Client: My target is a YCII-related domain-containing protein from Tumebacillus, possibly just one domain of it. The binder is a nanobody.

Target sequence: MSQQSAYLYLLSPSRPDLAETSTPEEQSIIGEHFAYLQQLLAEDKLVLAGRTMDFDPIGLCIFYADSPEQAQEIANNDPAVVKGVMTVTVRPYGIALLKGRD

Starting nanobody: EVQLVESGGGLVQTGDSLRLSCAASGSNVDINLAAWFRQAPGKQRELVARVTGLDGIEYADFAKVRFTISRDTAKQTVYLQMSSLRPEDTAVYYCAVYLSWFLYWGQGTQVTVSS

Predicted complex (target, then binder):
Amino acid sequence: MSQQSAYLYLLSPSRPDLAETSTPEEQSIIGEHFAYLQQLLAEDKLVLAGRTMDFDPIGLCIFYADSPEQAQEIANNDPAVVKGVMTVTVRPYGIALLKGRD
Amino acid sequence: EVQLVESGGGLVQTGDSLRLSCAASGSNVDINLAAWFRQAPGKQRELVARVTGLDGIEYADFAKVRFTISRDTAKQTVYLQMSSLRPEDTAVYYCAVYLSWFLYWGQGTQVTVSS
Repeated sequence: MSQQSAYLYLLSPSRPDLAETSTPEEQSIIGEHFAYLQQLLAEDKLVLAGRTMDFDPIGLCIFYADSPEQAQEIANNDPAVVKGVMTVTVRPYGIALLKGRD
Repeated sequence: EVQLVESGGGLVQTGDSLRLSCAASGSNVDINLAAWFRQAPGKQRELVARVTGLDGIEYADFAKVRFTISRDTAKQTVYLQMSSLRPEDTAVYYCAVYLSWFLYWGQGTQVTVSS
């Protein structure tokens, strides 16, 4: 098994009124974003993905990568980031506890 | 798959009260992140009130005193209690819920306030 470190990527809408005034194109791009995360999950790279449930949502993904450079590349290749619907930041992340380990 | 059905609209007089209901159904619907909007003829749709699951509530300035948003999670229903209604409150009122970064909208219910 390769040794991989965990990383956090944080997503924010590129514009504050996205939810209320989204276009069909933006909606389609968020569909592509979800498929991208599903692919990371299928590749055993994604630990979790979700968003805050409030008026100012932030998306949060925790994932494994082989290096900080690969982690940044994975986040930058997200279709939502590539097409400018979301902005992203990436940080190294220490997983201390994880529910659902049987 | 998501369905939002507003009810409780109608014709009322200035000063009356009215309670709007929004019944939500479908997979992955979470009324803890829900809102009411309204649209008067010739105007843009505007926020009336929205609620989050951590008791976060935001009201438009015109609604802060006269309107109350609430929810009943057992019934999957969001409410808008309106009091001291005025002719300028005449609009179609829309329920909305957040799902996957976007709002899903109901069909709306007409509220008409006569002088």

Where is the site?

Consultant: It spans the target's helical residues around Ala19 and Ile30, strand residues including Arg51, and the loop from Met53 to Ile58. All structures and outcomes here are model predictions, not experimental results. Numbering is sequential along each chain, not an antibody scheme. Each trial is compared with the reference, the best design so far.

Client: The first trial changes leucine 33 to phenylalanine, serine 100 to tyrosine and phenylalanine 102 to arginine. On the target, Leu33 contacts Met53 and Asp54, Ser100 grazes Ile30 and Arg51, and Phe102 rests against Leu18, Ser22, Gln27 and Ile30. Is the variant a stronger or weaker binder?

Consultant: Neither; it is predicted to bind equivalently, so the reference stays. Tyr100 hydrogen-bonds to the target's His33, but Arg102 hardly touches the target and Phe33 loses Asp54. Gains and losses may cancel.

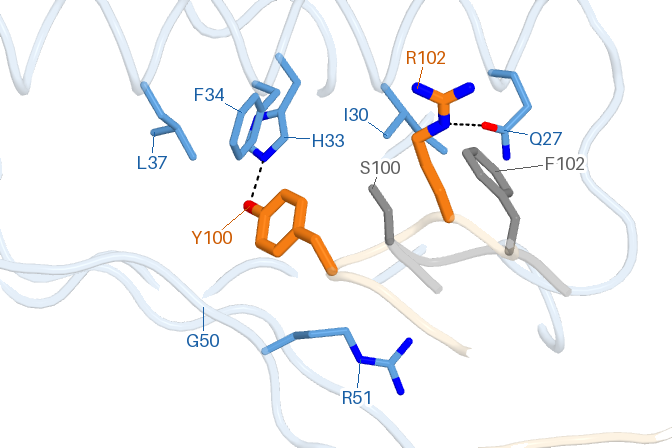
Serine 100 to tyrosine and phenylalanine 102 to arginine near the target's Ile30, His33 and Arg51, with old side chains gray, new ones orange and target residues blue. Throughout, dashed lines are the polar contacts of just the one model drawn; only those that persist from model to model count as bonds in the text.

Client: Weaker or stronger with phenylalanine 102 to tryptophan alone, at that same CDR3 contact?

Consultant: Weaker, by prediction. Trp102 only brushes the target's Ile30 and Gly31, and neighbouring Trp101 loses the target's Pro13, Pro57 and Ile58. In this setting, the larger ring seems to unsettle CDR3.

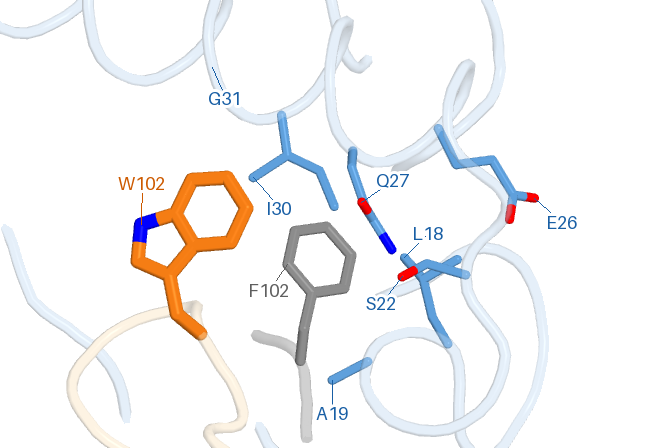
Phenylalanine 102 to tryptophan near the target's Leu18, Gln27 and Ile30.

Client: In CDR2, Arg50 forms a salt bridge with the target's Glu20 and lies against its Phe55, which the binder's Glu58 grazes. Would arginine 50 to histidine with glutamate 58 to glutamine gain or lose affinity?

Consultant: It is expected to lose affinity. The binder shifts, His50 meets the target's Met53, and Gln58 has no lasting contact. Losing arginine's reach may matter, though the mutations are not separated.

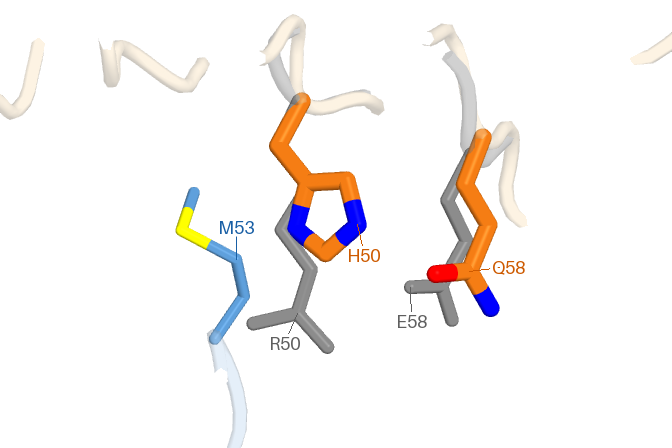
Arginine 50 to histidine and glutamate 58 to glutamine by the target's Met53, with the old binder laid onto the new pose.

Client: How does arginine 50 to valine, at that Glu20 and Phe55 contact, affect the favourability of binding?

Consultant: Predicted favourability drops sharply, and no reliable pose emerges. Valine is short and uncharged, so it probably cannot replace arginine's contacts.

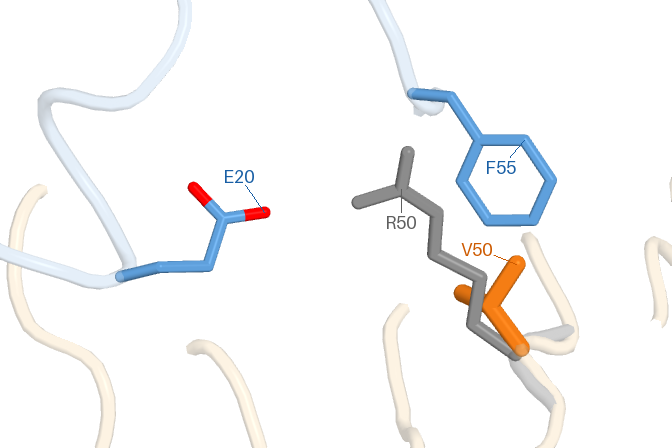
Arginine 50 to valine near the target's Glu20 and Phe55, with the variant laid onto the earlier pose.

Client: Next come phenylalanine 102 to tyrosine and leucine 103 to arginine. Phe102 sits by the target's Ile30, while Leu103 contacts its Ala19 and Glu20, with a backbone hydrogen bond to Ala19. A stronger binder or a weaker one?

Consultant: A far weaker one in the predictions, with no dependable placement. Added polarity may disrupt this packing, but neither mutation can be singled out.

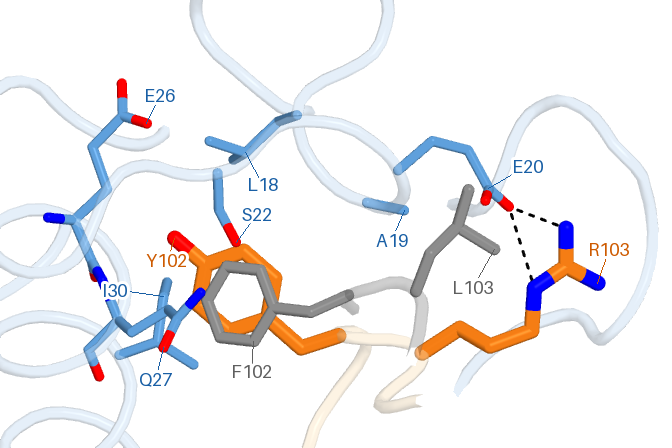
Phenylalanine 102 to tyrosine and leucine 103 to arginine near the target's Ala19, Glu20 and Ile30.

Client: Weaker or stronger with leucine 33 to tyrosine, arginine 50 to asparagine and glycine 56 to serine? Leu33 meets the target's Met53 and Asp54, Arg50 its Glu20 and Phe55, and Gly56 skims Phe55.

Consultant: Much weaker, as modelled, and the pose is uncertain. Losing Arg50 is a plausible cause, though the others may contribute.

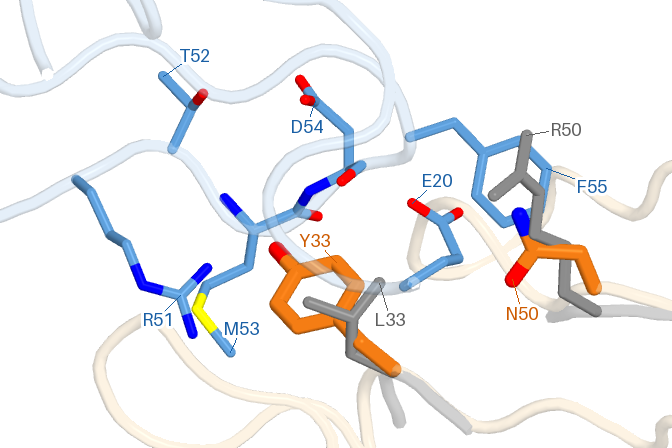
Leucine 33 to tyrosine and arginine 50 to asparagine near the target's Glu20, Met53 and Phe55, with the variant laid onto the earlier pose.

Client: Is arginine 50 to isoleucine, again facing Glu20 and Phe55, likely to gain or lose affinity?

Consultant: It is predicted to lose a great deal, with no convincing pose. A branched hydrocarbon larger than valine apparently cannot stand in for arginine either.

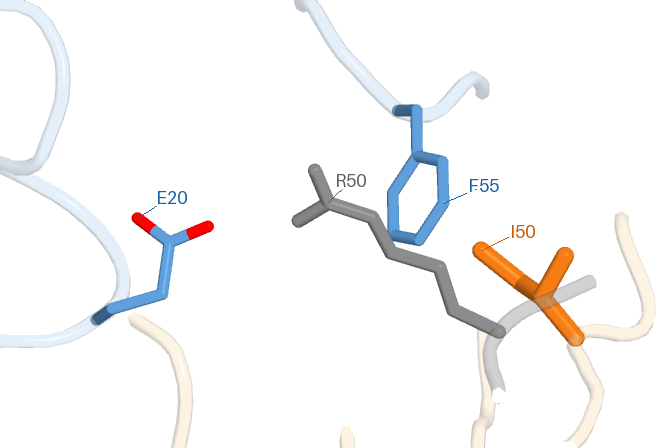
Arginine 50 to isoleucine near the target's Glu20 and Phe55.

Client: Asp30 in CDR1 just reaches the target's Met53. How does aspartate 30 to asparagine affect favourability?

Consultant: It is essentially unaffected in the predictions. Asn30 makes the same glancing contact, so charge here seems unimportant. The starting design remains the reference.

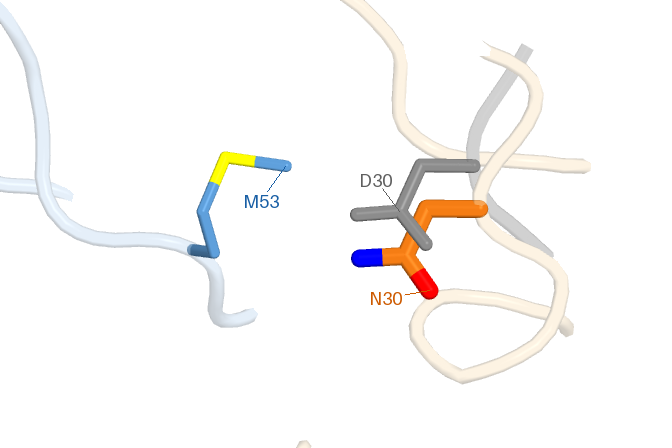
Aspartate 30 to asparagine beside the target's Met53.

Client: Now take threonine 52 to asparagine, glycine 56 to isoleucine and phenylalanine 102 to tryptophan. Thr52 leans on the target's Phe55, Gly56 skims it, and Phe102 contacts Leu18, Ser22, Gln27 and Ile30. A stronger or weaker binder?

Consultant: A stronger one, by prediction, and this becomes the reference. Asn52 keeps Phe55, Ile56 has no stable contact, and Trp102 settles against the target's Ala19, Gln27 and Ile30. Arg50's salt bridge disappears, so it is not indispensable. Since Trp102 alone fares worse, the CDR2 mutations seem to matter, perhaps by adjusting how the binder sits.

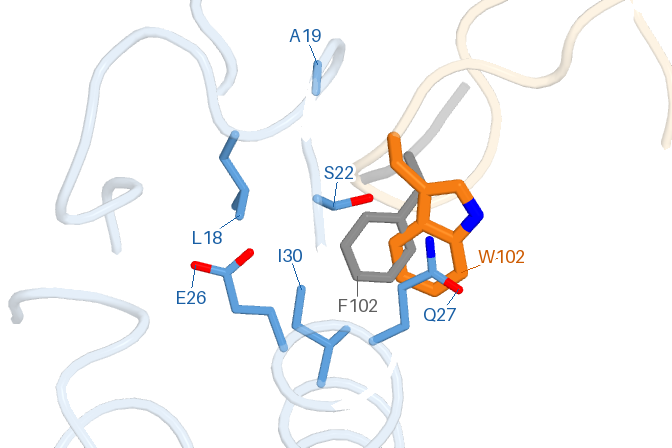
Phenylalanine 102 to tryptophan among the target's Ala19, Gln27 and Ile30.

Client: Weaker or stronger with leucine 103 to tyrosine, where Leu103 contacts the target's Ala19 and Glu20?

Consultant: Stronger, as computed, so it is carried forward. Tyr103 keeps both contacts and the backbone hydrogen bond to Ala19. Its ring may cover that surface more fully, though the contacts alone do not explain the gain.

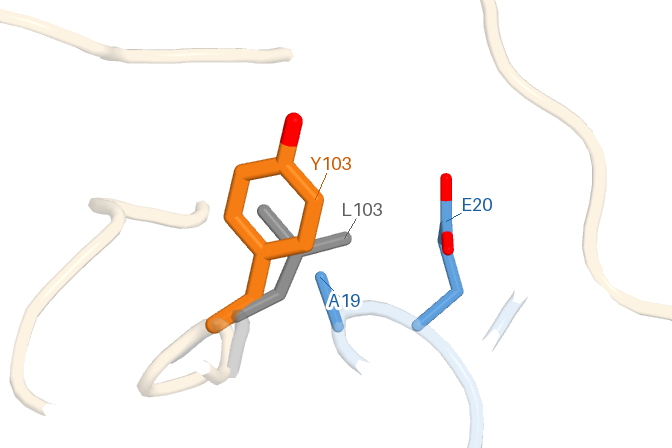
Leucine 103 to tyrosine beside the target's Ala19 and Glu20.

Client: The binder's Asp30 now has no persistent contact. Does aspartate 30 to leucine gain or lose affinity?

Consultant: Likely neither; predicted affinity holds. Leu30 also stays clear of the target, so its hydrophobic side chain probably has nothing to bury against. The reference stands.

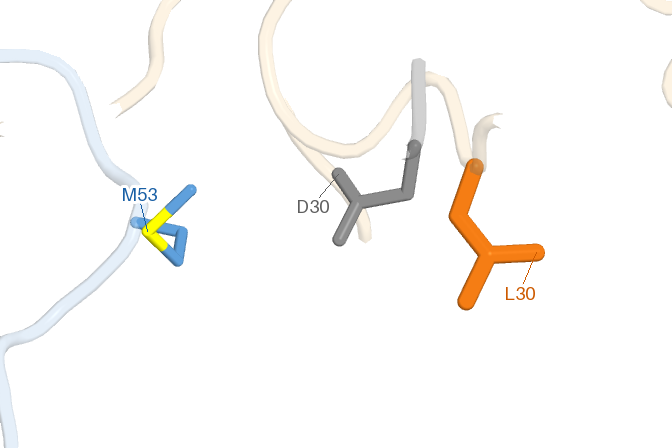
Aspartate 30 to leucine, shown with the target's Met53.

Client: How is favourability affected by aspartate 30 to asparagine with isoleucine 56 to leucine? Asp30 is out of contact, and Ile56 at most grazes the target's Phe55.

Consultant: It is computed to be about unchanged, and neither is kept. Asn30 brushes the target's Met53 and Leu56 brushes Phe55, suggesting both are peripheral.

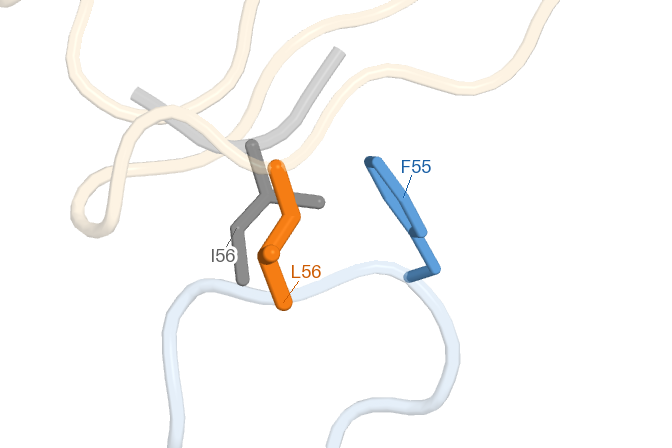
Isoleucine 56 to leucine near the target's Phe55.

Client: Gly53 skims the target's Met53, and Ser100 its Ile30 and Arg51. Do glycine 53 to valine and serine 100 to aspartate make a stronger binder or a weaker one?

Consultant: Neither; modelled binding is equivalent, and the reference stays. Val53 only grazes Met53. Asp100 could in principle pair with Arg51, but forms no salt bridge.

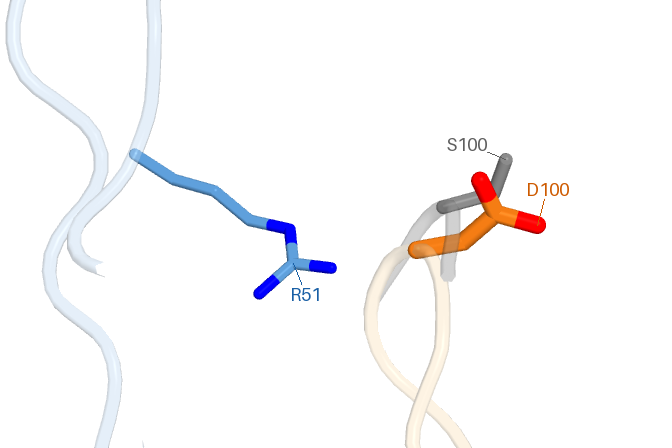
Serine 100 to aspartate beside the target's Arg51.

Client: Weaker or stronger with arginine 50 to leucine and tryptophan 102 to tyrosine? Arg50 now rests on the target's Phe55, and Trp102 on its Ala19, Gln27 and Ile30.

Consultant: Weaker, the predictions say. Leu50 keeps Phe55, and Tyr102 keeps its partners and adds the target's Ser22, while Tyr98 loses the target's Met53. These contacts do not show which mutation is responsible.

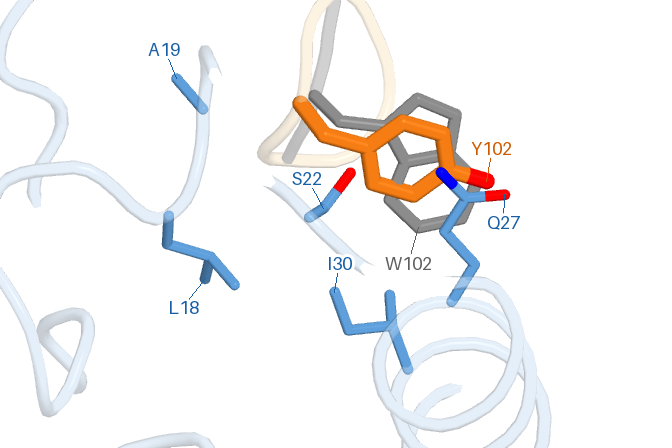
Tryptophan 102 to tyrosine near the target's Ala19, Ser22, Gln27 and Ile30.

Client: With Arg50 against Phe55 in this reference, would arginine 50 to isoleucine gain or lose affinity?

Consultant: It is expected to lose heavily. Ile50 still meets Phe55, but the binder's Trp105 loses the target's Glu20. Arginine evidently offers more than a salt bridge, perhaps its length or a positive charge near an acidic surface.

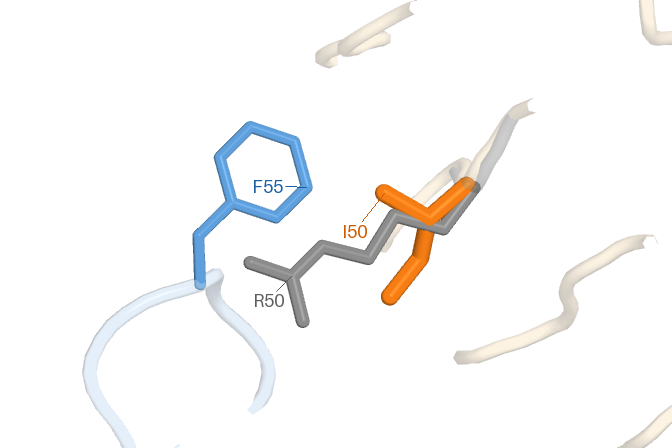
Arginine 50 to isoleucine by the target's Phe55, with the old binder laid onto the new pose.

Client: Gly53 skims the target's Met53, while Tyr98 contacts its Ala19, Met53 and Pro57. How do glycine 53 to tryptophan and tyrosine 98 to methionine affect favourability?

Consultant: Predicted favourability goes up, making this the reference. Trp53 reaches the target's Asp54, Met98 fits against its Phe55 and Pro57, and Tyr103 also gains Phe55. Flexible methionine may suit that nonpolar loop surface, but the credit belongs to the pair.

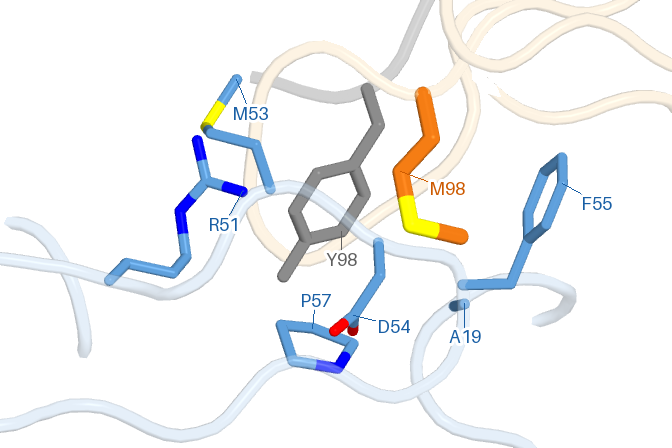
Tyrosine 98 to methionine near the target's Phe55 and Pro57.

Client: Trp101 nestles among the target's Pro13, Ile30, Arg51, Pro57, Ile58, Gly59 and Met86. Is tryptophan 101 to tyrosine a stronger binder or a weaker one?

Consultant: Neither; it is predicted to bind equivalently, so Trp101 stays. Tyr101 retains Arg51, Pro57 and Met86 and hydrogen-bonds to Gly59's backbone, which may offset its reduced packing.

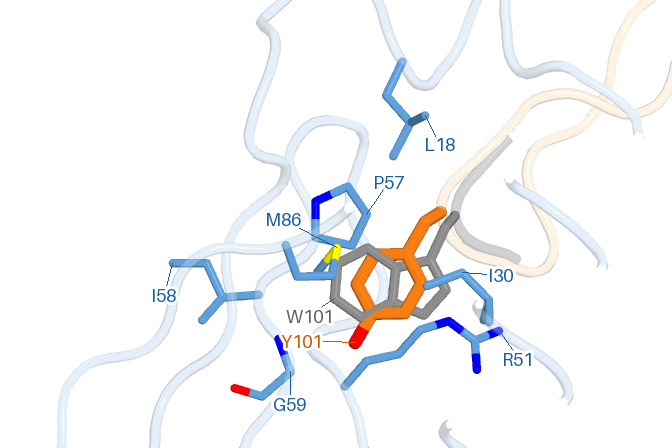
Tryptophan 101 to tyrosine among the target's Arg51, Pro57, Gly59 and Met86.

Client: Which design is best overall?

Consultant: The one combining Asn52, Trp53, Ile56, Met98, Trp102 and Tyr103. It is predicted to bind far better than the start, with a confidently modelled interface.

Final nanobody: EVQLVESGGGLVQTGDSLRLSCAASGSNVDINLAAWFRQAPGKQRELVARVNWLDIIEYADFAKVRFTISRDTAKQTVYLQMSSLRPEDTAVYYCAVMLSWWYYWGQGTQVTVSS

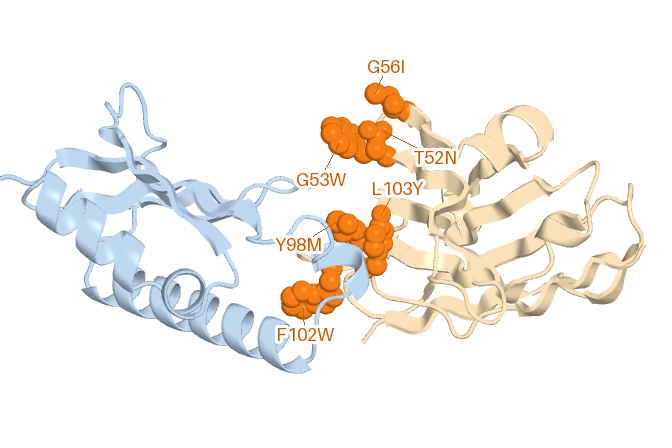
The final complex, with the target pale blue, the binder pale orange and side chains that differ from the start as orange spheres.

Client: What does this target want from a binder?

Consultant: The predictions favor an aromatic CDR3: tryptophan or tyrosine at 101 in the pocket by the target's Pro57 and Met86, tryptophan at 102 against its Gln27 and Ile30, and tyrosine at 103 along its Ala19 and Glu20. Trp102 is favored only alongside the mutations to Asn52 and Ile56.

They also favor surrounding the target's Phe55 with Leu33, Arg50, Asn52 and Met98, the last paired with Trp53 against the target's Asp54. Binder position 30 tolerates varied side chains but offers little. Avoid replacing Arg50, particularly with valine or isoleucine, and avoid combining Tyr102 with Arg103.